# Substitutions in a nanobody designed against a bacterial XRE family transcriptional regulator

Target, XRE family transcriptional regulator: MSRPRIPVDTAKARALGETLREFRKELGLSQEEYAFRCGLDRTYVSGVERGVRNPTFQVICRFAATLDVNLESFFRQVDSRLDS

Starting nanobody, numbered sequentially: QVQLQESGGGLVQAGGSLRLSCTYSGQISDTYSFGWFRQAPGKERETVATILRKIPFSQYADAVKGRFTISRDNAKDTVYLEMNSLKPEDTAVYYCASGRGLSSLSTVLNWGQGTQVTVSS

A model of the two together, with the target as the first chain:
Amino acid sequence: MSRPRIPVDTAKARALGETLREFRKELGLSQEEYAFRCGLDRTYVSGVERGVRNPTFQVICRFAATLDVNLESFFRQVDSRLDS
Amino acid sequence: QVQLQESGGGLVQAGGSLRLSCTYSGQISDTYSFGWFRQAPGKERETVATILRKIPFSQYADAVKGRFTISRDNAKDTVYLEMNSLKPEDTAVYYCASGRGLSSLSTVLNWGQGTQVTVSS
Repeated sequence: MSRPRIPVDTAKARALGETLREFRKELGLSQEEYAFRCGLDRTYVSGVERGVRNPTFQVICRFAATLDVNLESFFRQVDSRLDS
Repeated sequence: QVQLQESGGGLVQAGGSLRLSCTYSGQISDTYSFGWFRQAPGKERETVATILRKIPFSQYADAVKGRFTISRDNAKDTVYLEMNSLKPEDTAVYYCASGRGLSSLSTVLNWGQGTQVTVSS
């Protein structure tokens, strides 16, 4: 049985991933350092940043908490990428 | 080392406004963020607002959201805190900080000496 297909609306997945990448880089963290702090594999973090993985809400909360960014601010940045 | 100098504190009536300034100098290669923190008598130091050094992103404590605005002027090496609709609860020593994080005290690398803000009722 093949894996479930990626949702049709990939714009949000890419906006989420680009937001995560920008915050991580602006705070001076490598993917490896960030993944370690989140308790995840670097490959998983890379996949989320590239928009090819769809993390659960609990994982998104962990991402934001590890960056010390509150959820409101995090998603405000995600939305800003959808408006451009 | 980054050196931080606050100014603009003072006494103001409730409902009034103040603008705090923080001039920074020194080597900022390890600085990713600037922030304003405050400490009222008998309370722990708390985050008020933070701003990233390189992109226009800022984050506020719930208690000040909508009333305070953090900003920076890179040409003057200065970070500002515009405080409006001030309340007696805003009375505190306000500290400028630089560091690697957005809300956590543990990520602060440098502190200013602080400036007193007193809001009378």

All structures and binding outcomes were computed, not measured.

## 1. Round one

With S104V in CDR3, the target was predicted to be held more weakly than by the starting design. Binder S104 had hydrogen-bonded through its backbone to target D68, and the variant could not be placed reliably. Valine has the same backbone groups, so that contact alone did not explain the decline.

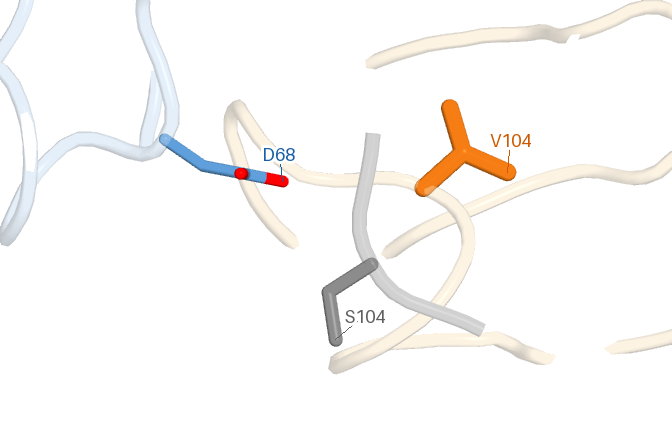
S104V near target D68, overlaid on the earlier pose, with the old side chain gray, the new one orange and target residues blue. Throughout, dashed lines are the polar contacts of just the one model drawn; the text follows the consensus of the predictions, so the two can differ.

## 2. Round two

Modelling suggested that F57I in CDR2 hindered recognition of the target. The phenylalanine had rested against the target's helical residues F23, S73 and Q77, whereas the isoleucine variant had no dependable binding mode. Hydrophobicity alone apparently could not replace the ring in this setting.

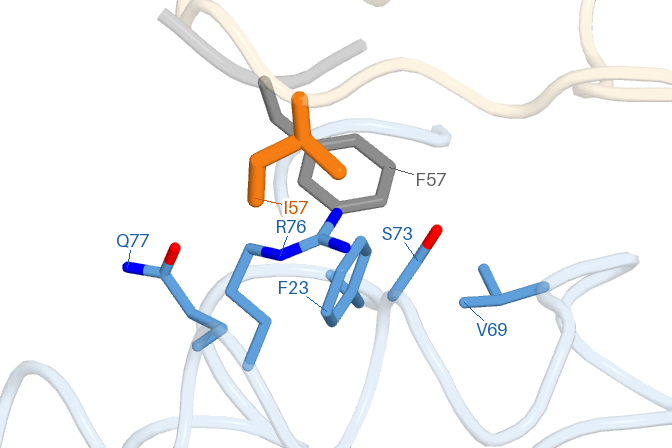
F57I with target F23, V69, S73, R76 and Q77.

## 3. Round three

F57M reduced predicted target engagement relative to the running best. Methionine offered a flexible nonpolar chain in place of the ring against target F23, but the complex was again too uncertain to assign new contacts.

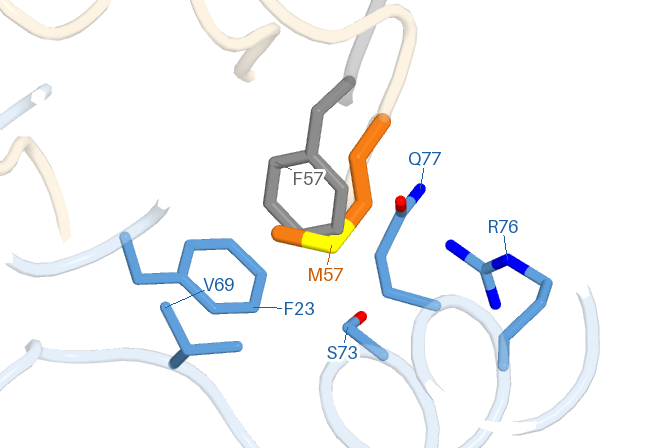
F57M with target F23, V69, S73, R76 and Q77.

## 4. Round four

After Q59Y in CDR2, the modelled interface was plausibly less stable. Binder Q59 had hydrogen-bonded to the backbone of target D68 and N70 and to the N70 side chain, while lying against V69 and N70. The variant's placement was unresolved. A bulky phenol probably could not reproduce the bonds that glutamine's donor and acceptor made with this loop.

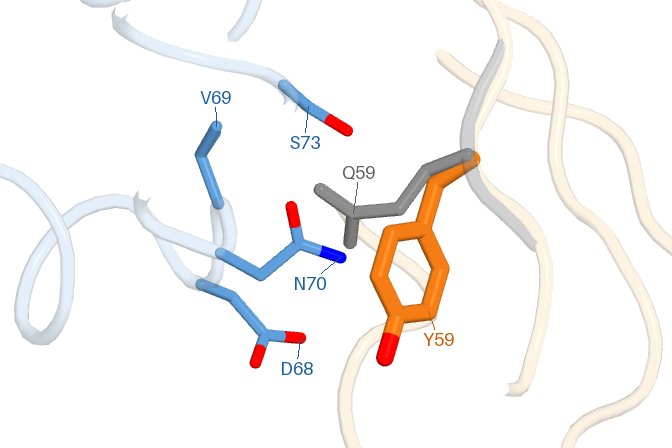
Q59Y overlaid on the earlier pose, with target D68, V69, N70 and S73.

## 5. Round five

With F57M+S104D, a weaker hold on the target was expected. No trustworthy pose replaced the original ring packing at target F23 and backbone bond to target D68. An aspartate near D68 might be repelled, but F57M had already fared worse alone, so the role of S104D was unclear.

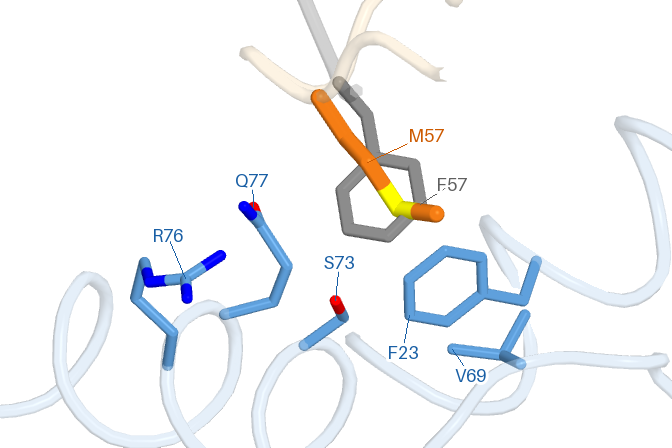
F57M with target F23, V69, S73, R76 and Q77.

## 6. Round six

The model indicated that L52G in CDR2 impaired recognition. The leucine had lain against target F23, and the glycine variant could not be positioned with confidence. Removing the side chain probably left part of that aromatic ring uncovered.

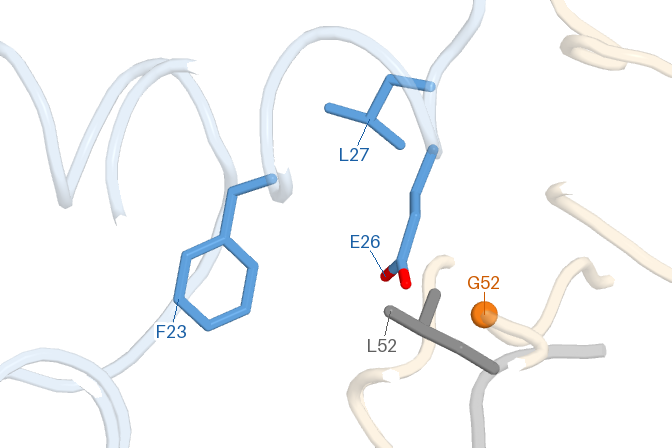
L52G with target F23, E26 and L27.

## 7. Round seven

Y32D+L102H+S104R lowered predicted engagement. Binder Y32, in CDR1, had covered target E26, L27 and G28. In CDR3, L102 had grazed target L67, D68 and V69, and S104 had bonded to D68. The new arrangement was uncertain. Trading an aromatic ring for a carboxylate near target E26 could have been costly, although no substitution was isolated.

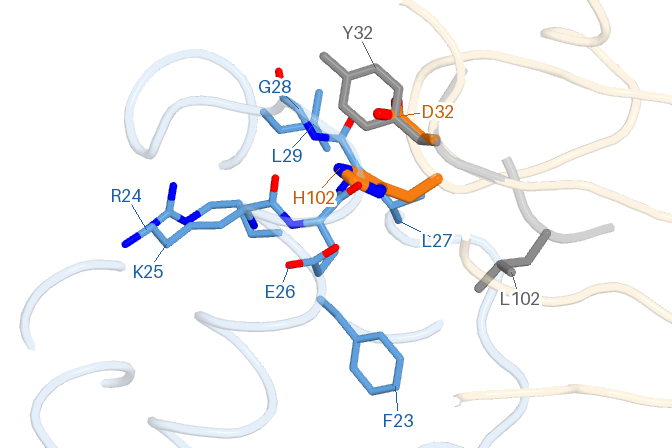
L102H and Y32D overlaid on the earlier pose, with target F23, R24, K25, E26, L27, G28 and L29.

## 8. Round eight

After K54R+I55M in CDR2, the computed interface was plausibly more stable. Binder K54 had only brushed target E26, whereas R54 formed a salt bridge with it. M55 kept the isoleucine's packing against target E22 and E26 and also reached F23 and Q77. Arginine's broad charged group and methionine's longer chain probably suited this acidic, partly nonpolar helix, though their contributions were not separated. This variant became the running best.

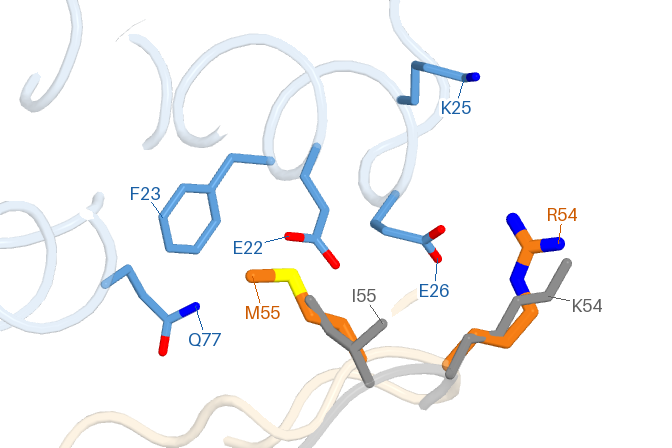
I55M and K54R with target E22, F23, K25, E26 and Q77.

## 9. Round nine

With Y32T+S103M, the target was predicted to be held far more weakly. Binder Y32 had spanned target E26 to G28, and S103, in CDR3, had made a backbone hydrogen bond to target D68. No reliable complex emerged. As in round seven, losing the broad tyrosine ring was a possible but unisolated cause.

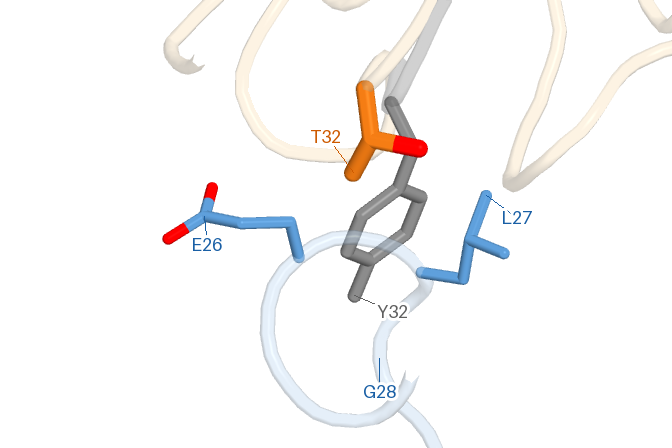
Y32T overlaid on the earlier pose, with target E26, L27 and G28.

## 10. Round ten

Modelling suggested that F57V+G99K+S104V enhanced recognition. In CDR3, K99 formed a salt bridge with target D68, where glycine had made no lasting contact, while V104 lost the serine's backbone bond to D68. V57 still met target F23 and Q77 but gave up V69 and S73.

The pose also shifted. Binder Y32 gained a hydrogen bond to the backbone of target L67, R54 settled against target E26, and the P56 backbone bonded to target Q77. Lost were the Y32 contact with target G28, the salt bridge from framework K65 to target E72, and the S103 bond to D68.

S104V alone and other replacements of F57 had fared worse, so the new charge pair or the altered setting may have made the difference. All three substitutions were carried forward.

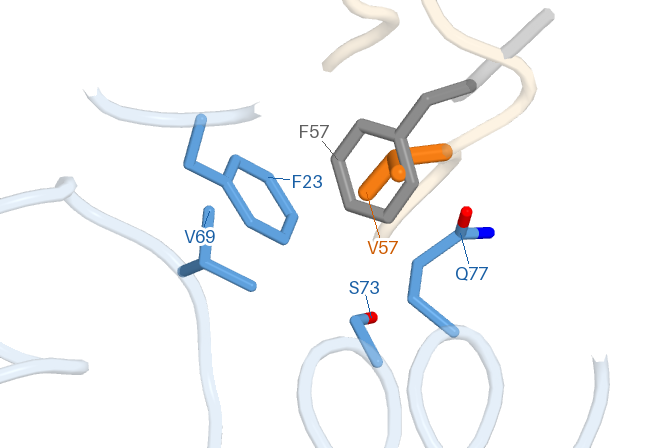
F57V with target F23, V69, S73 and Q77.

## 11. Round eleven

L102G greatly improved predicted engagement relative to the running best. The leucine had been leaning on target R37. The glycine backbone instead hydrogen-bonded to R37 and to the backbone of target L27. Lacking a side chain probably let CDR3 bend and approach closely enough for these bonds. L102G was retained.

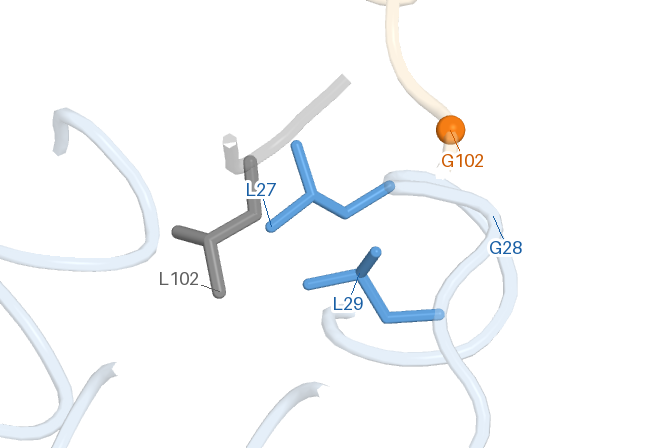
L102G with target L27, G28 and L29, the old binder overlaid on the new pose.

## 12. Round twelve

After G102D+S103N+V104L, the modelled interface was plausibly much less stable. D102 lost both of glycine's backbone bonds and merely skimmed target R37, despite their opposite charges. N103 lost the serine's faint contacts with target L29, E33 and R37, and L104 lost the backbone bond that V104 by then made to R37. Binder Q59 disengaged from target S73, although R54 gained a backbone bond to target E26. The larger side chains may together have displaced CDR3.

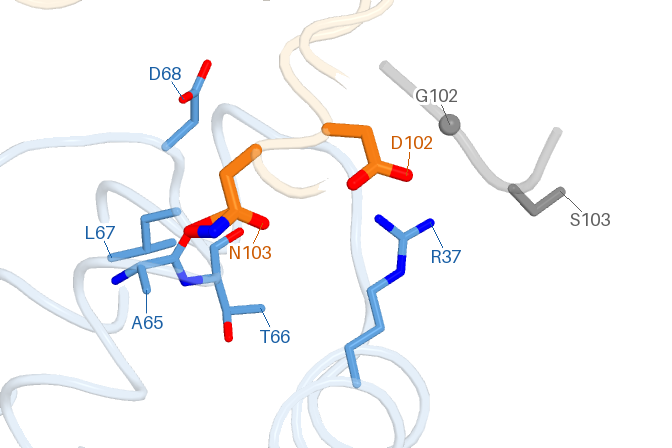
G102D and S103N with target R37, A65, T66, L67 and D68, the old binder overlaid on the new pose.

## 13. Round thirteen

With M55I+P56G in CDR2, a much weaker hold was expected. I55 kept target E22 and F23 but lost E26, and G56 lacked proline's backbone bond to target Q77. Hydrogen bonds from binder Q59 to target S73 and from G102 to target R37 also disappeared. New contacts from binder L52 and R54 to target E26, and from S58 to S73, evidently did not compensate. Glycine may have loosened the loop, but the shorter reach of isoleucine could also have mattered.

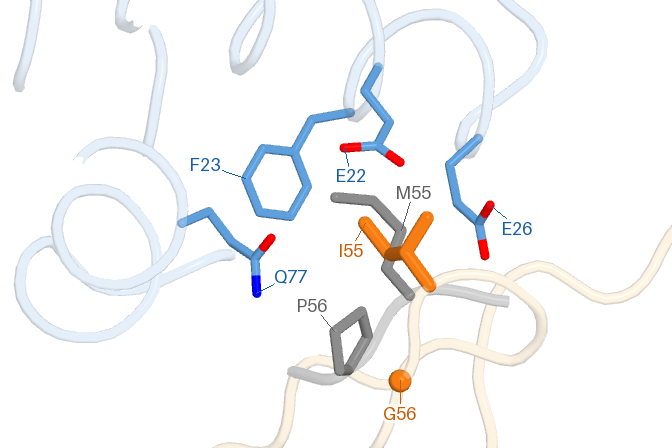
M55I and P56G with target E22, F23, E26 and Q77.

## 14. Round fourteen

The model indicated that P56S+S103K+V104Q left recognition about unchanged. S56 preserved the backbone bond to target Q77. K103 replaced the serine's marginal contacts with packing and a salt bridge at target E33, while Q104 lost the backbone bond to target R37. Gain and loss may have cancelled, and the running best was kept.

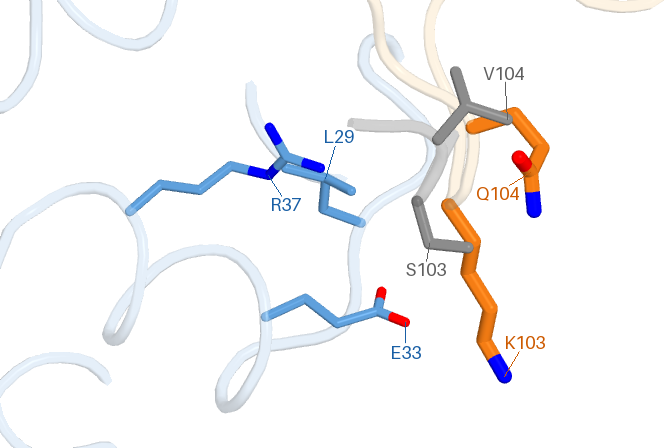
S103K and V104Q with target L29, E33 and R37.

## 15. Round fifteen

Q59D sharply reduced predicted engagement. The aspartate still bonded to target S73 and the N70 backbone, but lost glutamine's bonds to the D68 backbone and N70 side chain, along with its packing against V69 and S73. Binder S58 gained a backbone bond to S73. Shorter, negatively charged and unable to donate hydrogen bonds, aspartate was probably a poor match for a loop bearing D68.

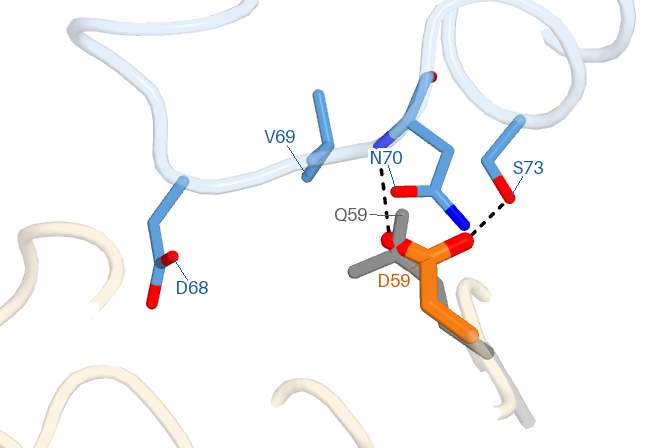
Q59D with target D68, V69, N70 and S73.

## 16. Round sixteen

After P56N+G102M, the computed interface was plausibly far less stable. N56 kept the backbone bond to target Q77, but M102 lost the bonds to target L27 and R37 and only grazed D68. The salt bridge from binder K99 to D68 and the Q59 bond to the target N70 side chain also vanished, while S58 gained a backbone bond to target S73. Although not isolated here, a side chain at position 102 again appeared to obstruct close approach.

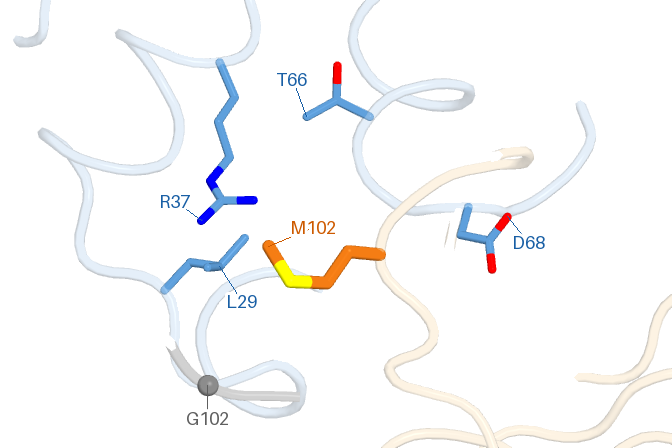
G102M with target L29, R37, T66 and D68, the old binder overlaid on the new pose.

## Final design and target preferences

The best design came from round eleven and carried K54R+I55M+F57V+G99K+L102G+S104V. It was predicted to bind far better than the starting nanobody, with moderate confidence in the modelled interface.

Final sequence: QVQLQESGGGLVQAGGSLRLSCTYSGQISDTYSFGWFRQAPGKERETVATILRRMPVSQYADAVKGRFTISRDNAKDTVYLEMNSLKPEDTAVYYCASKRGGSVLSTVLNWGQGTQVTVSS

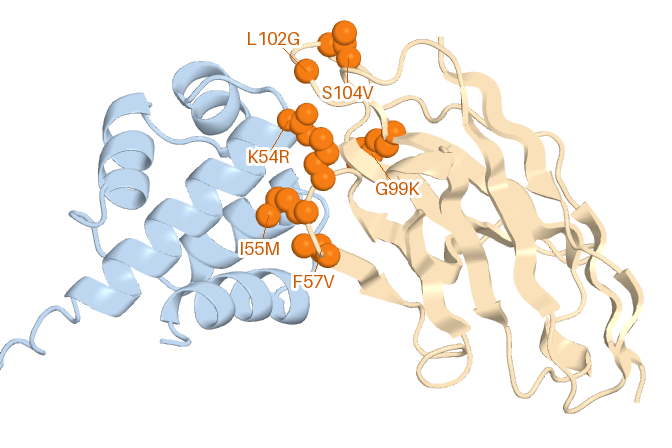
The final complex, with the target pale blue, the binder pale orange and side chains differing from the start as orange spheres.

The predictions favored nonpolar cover for target F23, supplied by binder L52, M55 and V57, and an aromatic Y32 against target E26, L27 and L67. They favored positive side chains facing the target's acids, with R54 at E26 and K99 at D68, although these arrived alongside other substitutions, as did M55 and V57. The clearest single-position preferences were glutamine at binder 59, bonding along the target D68–N70 loop, and glycine at binder 102, whose backbone reached target L27 and R37.

Binder position 56 held target Q77 through its backbone as proline, serine or asparagine, but not in the glycine variant. Positions 103 and 104 tolerated change in one combination that kept G102. The predictions argued against side chains at binder 102, tyrosine or aspartate at 59, glycine at 52 and, less conclusively, small replacements for Y32.